A tyrosine on a helix near the C-terminus stands out at this site on ImmR, a helix-turn-helix transcriptional regulator from Bacillota. Around it lie aliphatic side chains and several charged ones. The binder is a 70-residue minibinder. Its structures and binding outcomes are all computational estimates, and none has been measured.

Target: MNILRELRTKKGVYQKDVAKYLGVDRTTYVKYERGDSEPSIDIIKKLANYFDVTVDFLVGEEKKANTLDEQLSGIEFALYGEIHDLTDDEKQDILSYVKFKKSQRQE

Starting binder: SNNIIEARIEVDGQIIDLVFDEYGVSAYREGEERPAARLEYSDYPELARFSRAQRKAILALLAIDEVLNQ

Co-folded model of the target and the binder:
Amino acid sequence: MNILRELRTKKGVYQKDVAKYLGVDRTTYVKYERGDSEPSIDIIKKLANYFDVTVDFLVGEEKKANTLDEQLSGIEFALYGEIHDLTDDEKQDILSYVKFKKSQRQE
Amino acid sequence: SNNIIEARIEVDGQIIDLVFDEYGVSAYREGEERPAARLEYSDYPELARFSRAQRKAILALLAIDEVLNQ
């Protein structure tokens, strides 16, 4: 997973530090960074927590979202644990504000 | 703390990477090193009535819109 090297560099830690967090040998973690070995779902979840990203971001799957409602749902899913539990009223407030701001840009 | 959160979404056939930091949201087109859009919470003081989670969602949606209208 090439994204792991980028995330680790941004966090300012060594490969051994991530490996220690995962409970694996450093060489095992290096294989995950190179894409030579695919980590289990349990390891992917730990990596998501460690780097404070979503599982979807780590696995590189795109969420197709054409409408604002679909975009908000995709963001909510991608940011699991941050905004996954928005109420229907909170979602409508978000969409109303964004629609208003977009209408101002039509000039 | 430096909590960087990243998300990837496809909109209208475009893959957009969203990067959330303490101050705002950056949107990148796939494979580009510079953000195509950068929005900061300090430029949107009217969002103070929204929760932190709502503000993240709002700036993300606005950043996506900015990328799509370039």

Below, a letter with a number denotes a target residue, and binder residues are given by position. At the start, the binder's second helix lies along I75, I83, I94 and V98, its first helix and the following loop meet Y97, and its first strand reaches Q71 and L79. Each design is compared with the template, the best design so far.

The first design changes K to M at position 56 in the second helix, where the lysine forms a salt bridge with E82. The result is a large predicted gain, and this becomes the template. Methionine rests against E82, while the binder's arginine at position 52 takes over the salt bridge. A nonpolar chain may suit this spot beside I83, especially with the charge pairing supplied elsewhere.

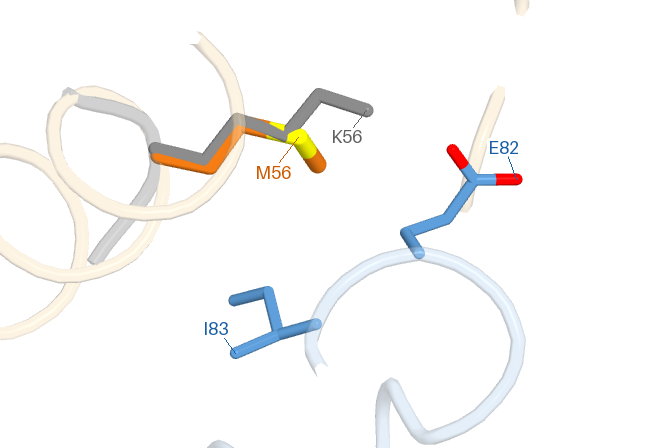
K to M at position 56 near E82 and I83, with the old side chain gray, the new one orange and target residues blue. These views use one predicted model apiece and draw its polar contacts as dashes; the text counts only contacts that most of the models share.

Next come A to S at position 7, in the first strand against A78 and L79, and A to D at position 60, in the second helix against I75. Predicted affinity is far lower. Serine keeps A78 but loses L79, and aspartate stays against I75. Both put polar groups on a nonpolar surface, a likely cost, though their effects cannot be separated.

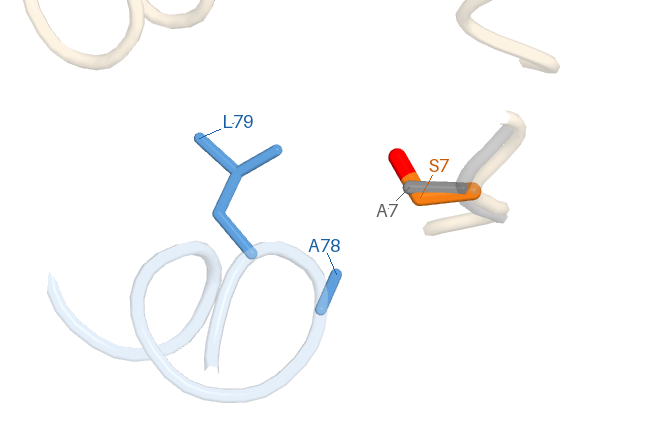
A to S at position 7 with A78 and L79, the old binder overlaid on the new pose.

E to I at position 46, in the first helix, replaces a glutamate that lies against Y97, hydrogen bonds to it and pairs with K101. The design scores far below the template. No reliable binding arrangement emerges, so its contacts are unknown. Isoleucine cannot hydrogen bond to the tyrosine hydroxyl, which may explain the loss.

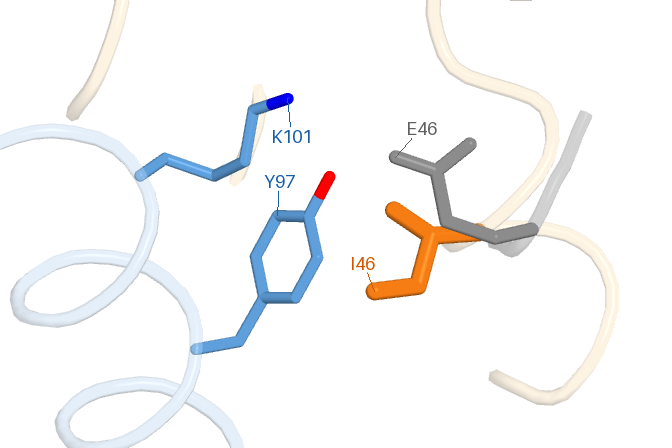
E to I at position 46 with Y97 and K101, the variant overlaid on the earlier pose.

In the second helix, I to K at position 64 replaces a side chain touching I75. This brings a predicted loss. Lysine turns to Q71 and hydrogen bonds with it, which apparently does not repay the lost hydrophobic contact with I75.

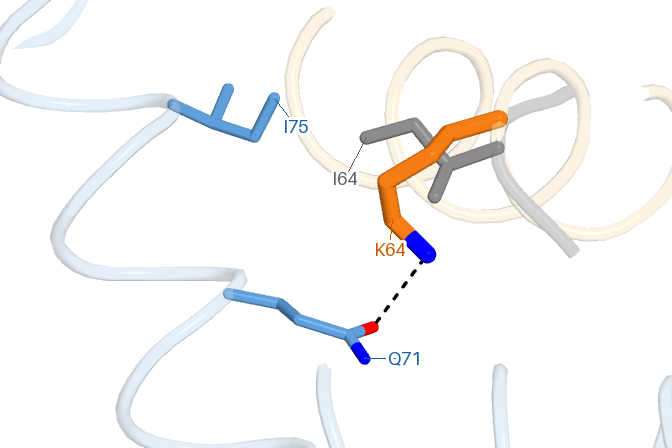
I to K at position 64, shown with Q71 and I75.

Y to H at position 44 alters a loop residue that only grazes Y97 and K101. Predicted affinity is lower. Histidine makes no lasting target contact, and binder positions 7 and 62 lose A78 and V98. The whole binder may sit slightly differently, since the local change explains little.

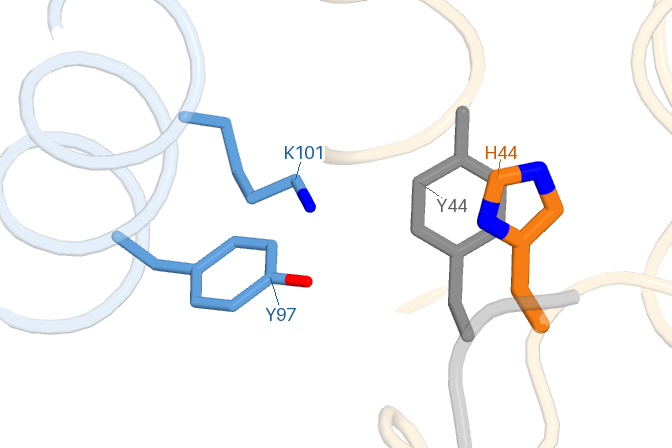
Y to H at position 44, shown with Y97 and K101.

A to I at position 57 enlarges a second-helix residue just within reach of L72, I75, I83 and I94. The design scores above the template and replaces it. Isoleucine settles against I83, L86 and I94, probably filling hydrophobic space that alanine leaves empty. The gain comes even though positions 52 and 56 lose their contacts with E82.

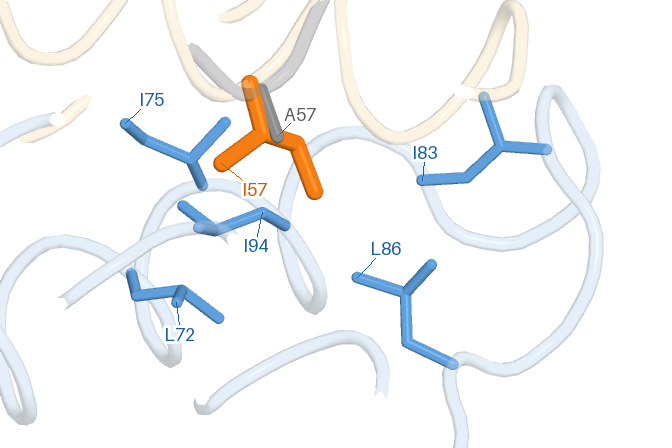
A to I at position 57 among L72, I75, I83, L86 and I94.

The next design combines A to V at position 7, which touches A78, with L to N at position 61, a second-helix leucine nestled among L68, Q71, L72, I75 and V98. The predicted loss is large. The complex cannot be modelled with confidence. A polar amide in that hydrophobic hollow is a plausible cause, but valine could also crowd A78.

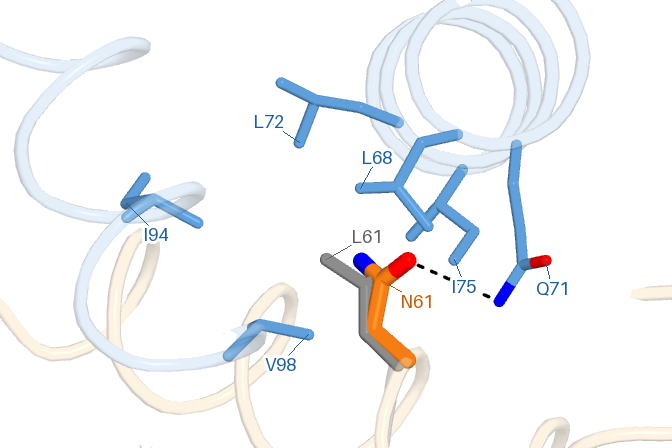
L to N at position 61 among L68, Q71, L72, I75, I94 and V98.

A to V at position 60 returns to the alanine facing I75. Predicted affinity falls far below the template's. Valine still touches I75, but positions 9 and 56 lose Q71 and I83. Since both valine and the earlier aspartate are larger than alanine, there may simply be no spare room here.

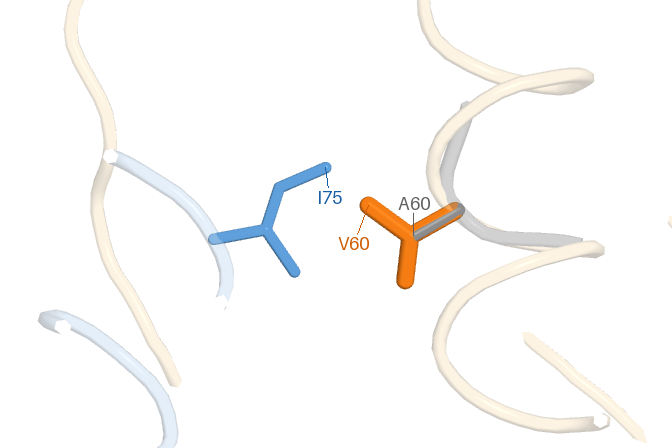
A to V at position 60, facing I75.

Two substitutions follow: E to L at position 10, in the first strand and brushing N66, and Y to D at position 44, at the fringe of Y97, K101 and R105. Together they give a predicted gain and form the new template. Leucine reaches F57 and E61, while aspartate hydrogen bonds to Y97 and forms a salt bridge with K101. Added nonpolar contact and charge pairing are both plausible contributors, and neither is isolated.

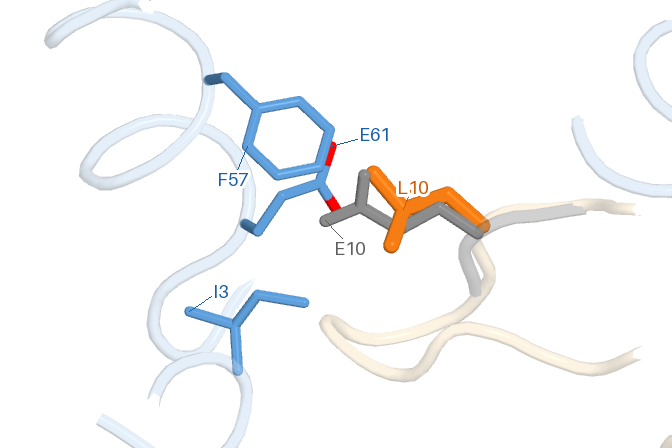
E to L at position 10 with I3, F57 and E61, the old binder overlaid on the new pose.

N to D at position 3 changes a loop residue with no regular target contact. Predicted affinity is essentially unchanged, and the template stays. Aspartate also remains clear of the target, so its charge probably has nothing to act on.

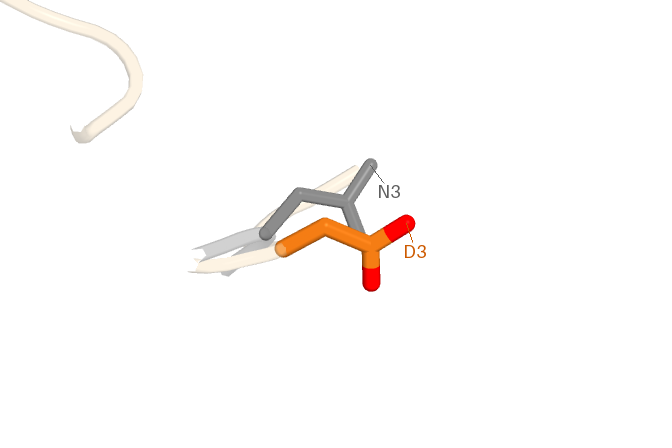
N to D at position 3, with no target residue near enough to draw.

F to I at position 20, in the second strand against L79, comes with M to R at position 56, which now touches I83. The pair scores below the template. Isoleucine keeps L79, arginine only skims E82 and I83, and position 60 loses I75. A penalty for restoring positive charge at 56 would fit the first design, but the lost aromatic ring may matter too.

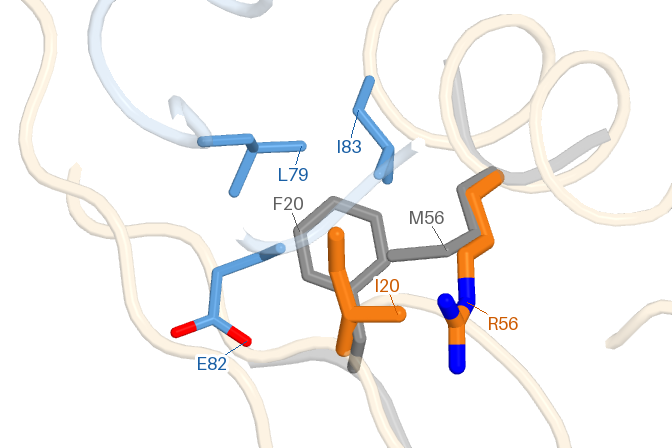
M to R at position 56 and F to I at position 20, with L79, E82 and I83.

L to F at position 10 replaces the leucine lying on F57 and E61. The design scores level with the template and is not kept. Phenylalanine leaves both residues and only brushes N66, which position 11 now touches. The leucine's contacts therefore seem dispensable, or easily offset.

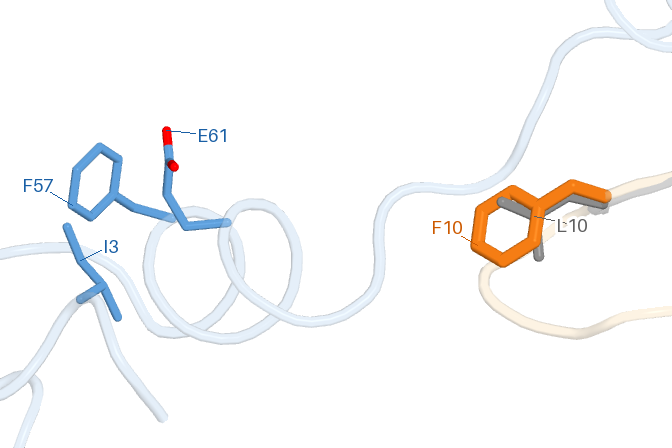
L to F at position 10, shown with I3, F57 and E61.

I to L at position 9 alters a first-strand contact with I75. There is no clear predicted change, so isoleucine stays. Leucine adds A65 and G74, and position 10 gains backbone hydrogen bonds to K63 and A65, but positions 7, 11 and 12 lose contacts. The exchanges appear to cancel.

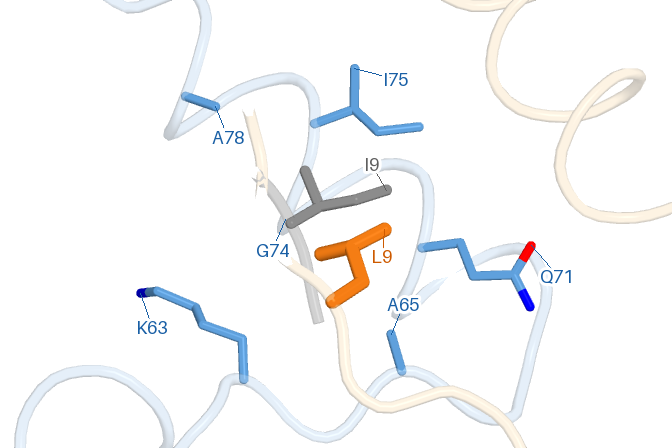
I to L at position 9 with K63, A65, Q71, G74, I75 and A78.

E to Q at position 46 revisits the glutamate that leans on Y97 and hydrogen bonds to it. Predicted affinity holds steady, and the template is retained. Glutamine preserves both interactions. Set beside the isoleucine result, this suggests that hydrogen bonding matters more here than charge.

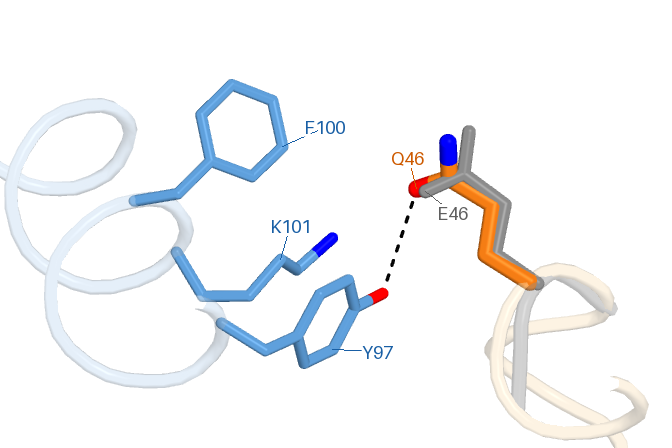
E to Q at position 46, shown with Y97, F100 and K101.

G to Q at position 13 adds a side chain in a loop passing close to E61 and K64. The design scores about even and is set aside. Glutamine hydrogen bonds to the E61 backbone and touches K64, contacts perhaps too exposed to add much.

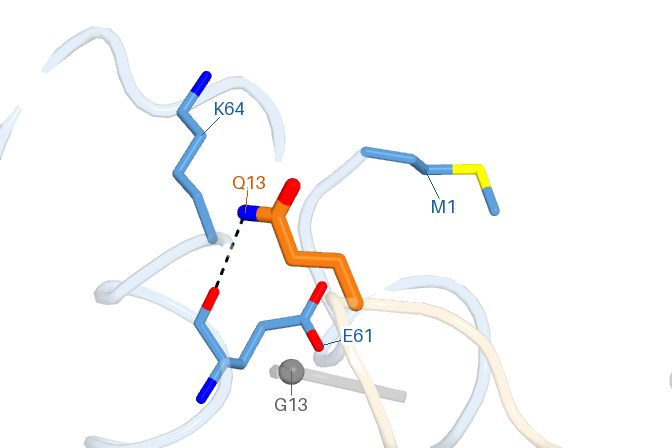
G to Q at position 13, shown with M1, E61 and K64.

Q to Y at position 14, in the second strand, is paired with N to H at position 69, at the end of the second helix. Neither old residue engages the template's target surface consistently. The prediction hardly moves, and neither substitution is kept. The new rings also find no stable partner, the likely reason.

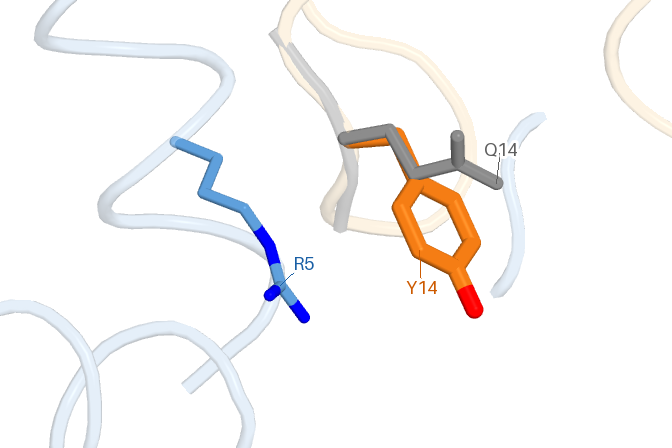
Q to Y at position 14 near R5, the old binder overlaid on the new pose.

Early in the second helix, A to T at position 53 replaces a contact with I83, and Q to Y at position 54 replaces a glutamine that touches E90 and I94 and hydrogen bonds to the E90 backbone. Predicted affinity is lower. Threonine adds H84 and tyrosine bonds to the E90 side chain instead, but position 46 loses Y97 and position 50 loses D93. The added bulk, from either or both, may push the binder off the Y97 helix.

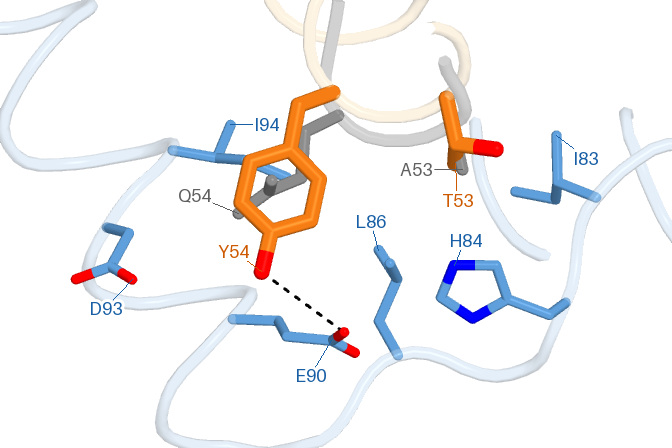
Q to Y at position 54 and A to T at position 53, with I83, H84, L86, E90, D93 and I94.

I to L at position 15 changes a second-strand residue in marginal contact with I3 and E6. The predicted effect is negligible, and the template stands. Leucine makes no sustained contact, and there was probably little to lose.

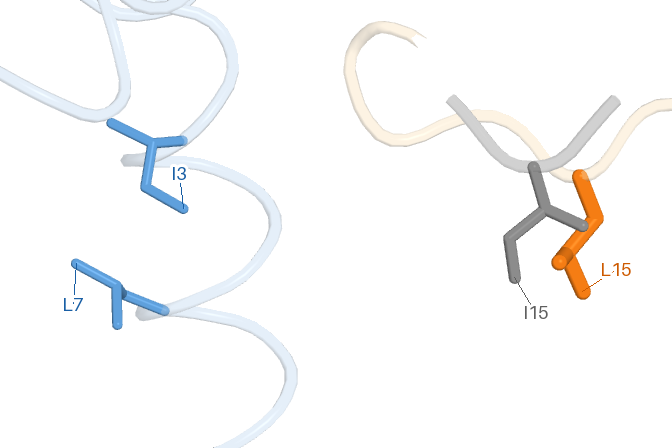
I to L at position 15, shown with I3 and L7.

L to F at position 61 enlarges the leucine held among Q71, L72, I75 and V98. The outcome is a predicted loss. Phenylalanine keeps those neighbours and adds I94 and L95, but position 12 loses its contact with A65 and its backbone hydrogen bonds with N66. The ring may fit only by displacing the binder.

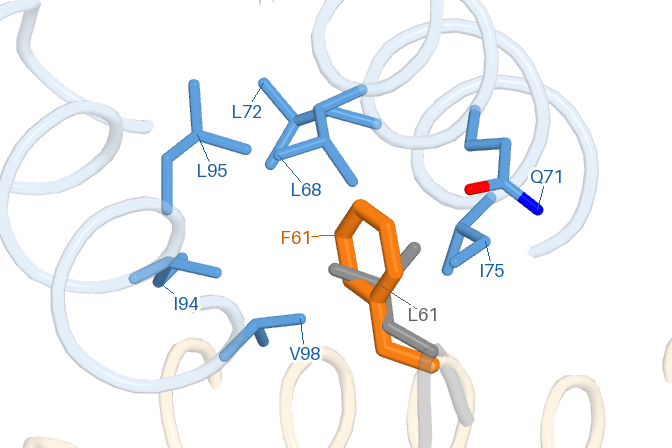
L to F at position 61 among L68, Q71, L72, I75, I94, L95 and V98.

The best design overall carries four substitutions: E to L at position 10, Y to D at 44, K to M at 56 and A to I at 57. It scores far above the starting binder, and its interface is predicted with confidence.

Final binder: SNNIIEARILVDGQIIDLVFDEYGVSAYREGEERPAARLEYSDDPELARFSRAQRMIILALLAIDEVLNQ

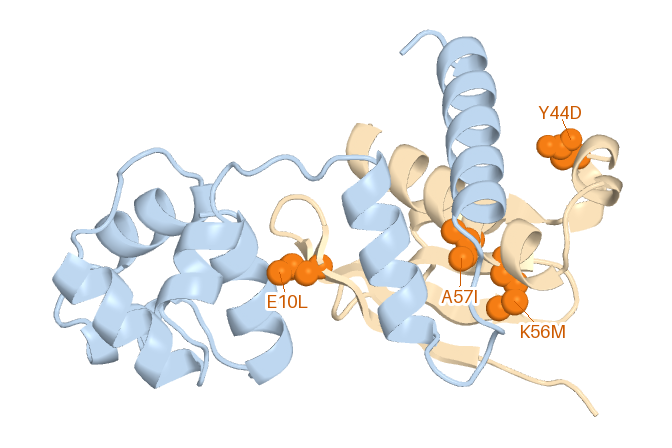
The final complex, with the target pale blue, the binder pale orange and side chains that differ from the start as orange spheres.

The predictions favor a binder helix with closely fitted nonpolar side chains: methionine at 56 beside I83, isoleucine at 57 against I83 and I94, alanine at 60 and isoleucine at 64 against I75, and leucine at 61 among L72, I75 and V98. At Y97 they favor a hydrogen-bonding partner at 46, either glutamate or glutamine. Aspartate at 44 also suits Y97 and K101, though it is only tested alongside another substitution. Acidic residues at 65 and 66 complement K102 and R105 in the model but are never varied.

The predictions argue against extra bulk at 60 or 61, lysine at 56 or 64, histidine at 44 and isoleucine at 46. Less certainly, because the evidence comes from paired substitutions, they disfavor polar groups at 7, 60 and 61 and larger residues at 53 and 54. Peripheral changes make little predicted difference, and added contacts seem to help most when they fill hydrophobic space while leaving the hold on Y97 intact.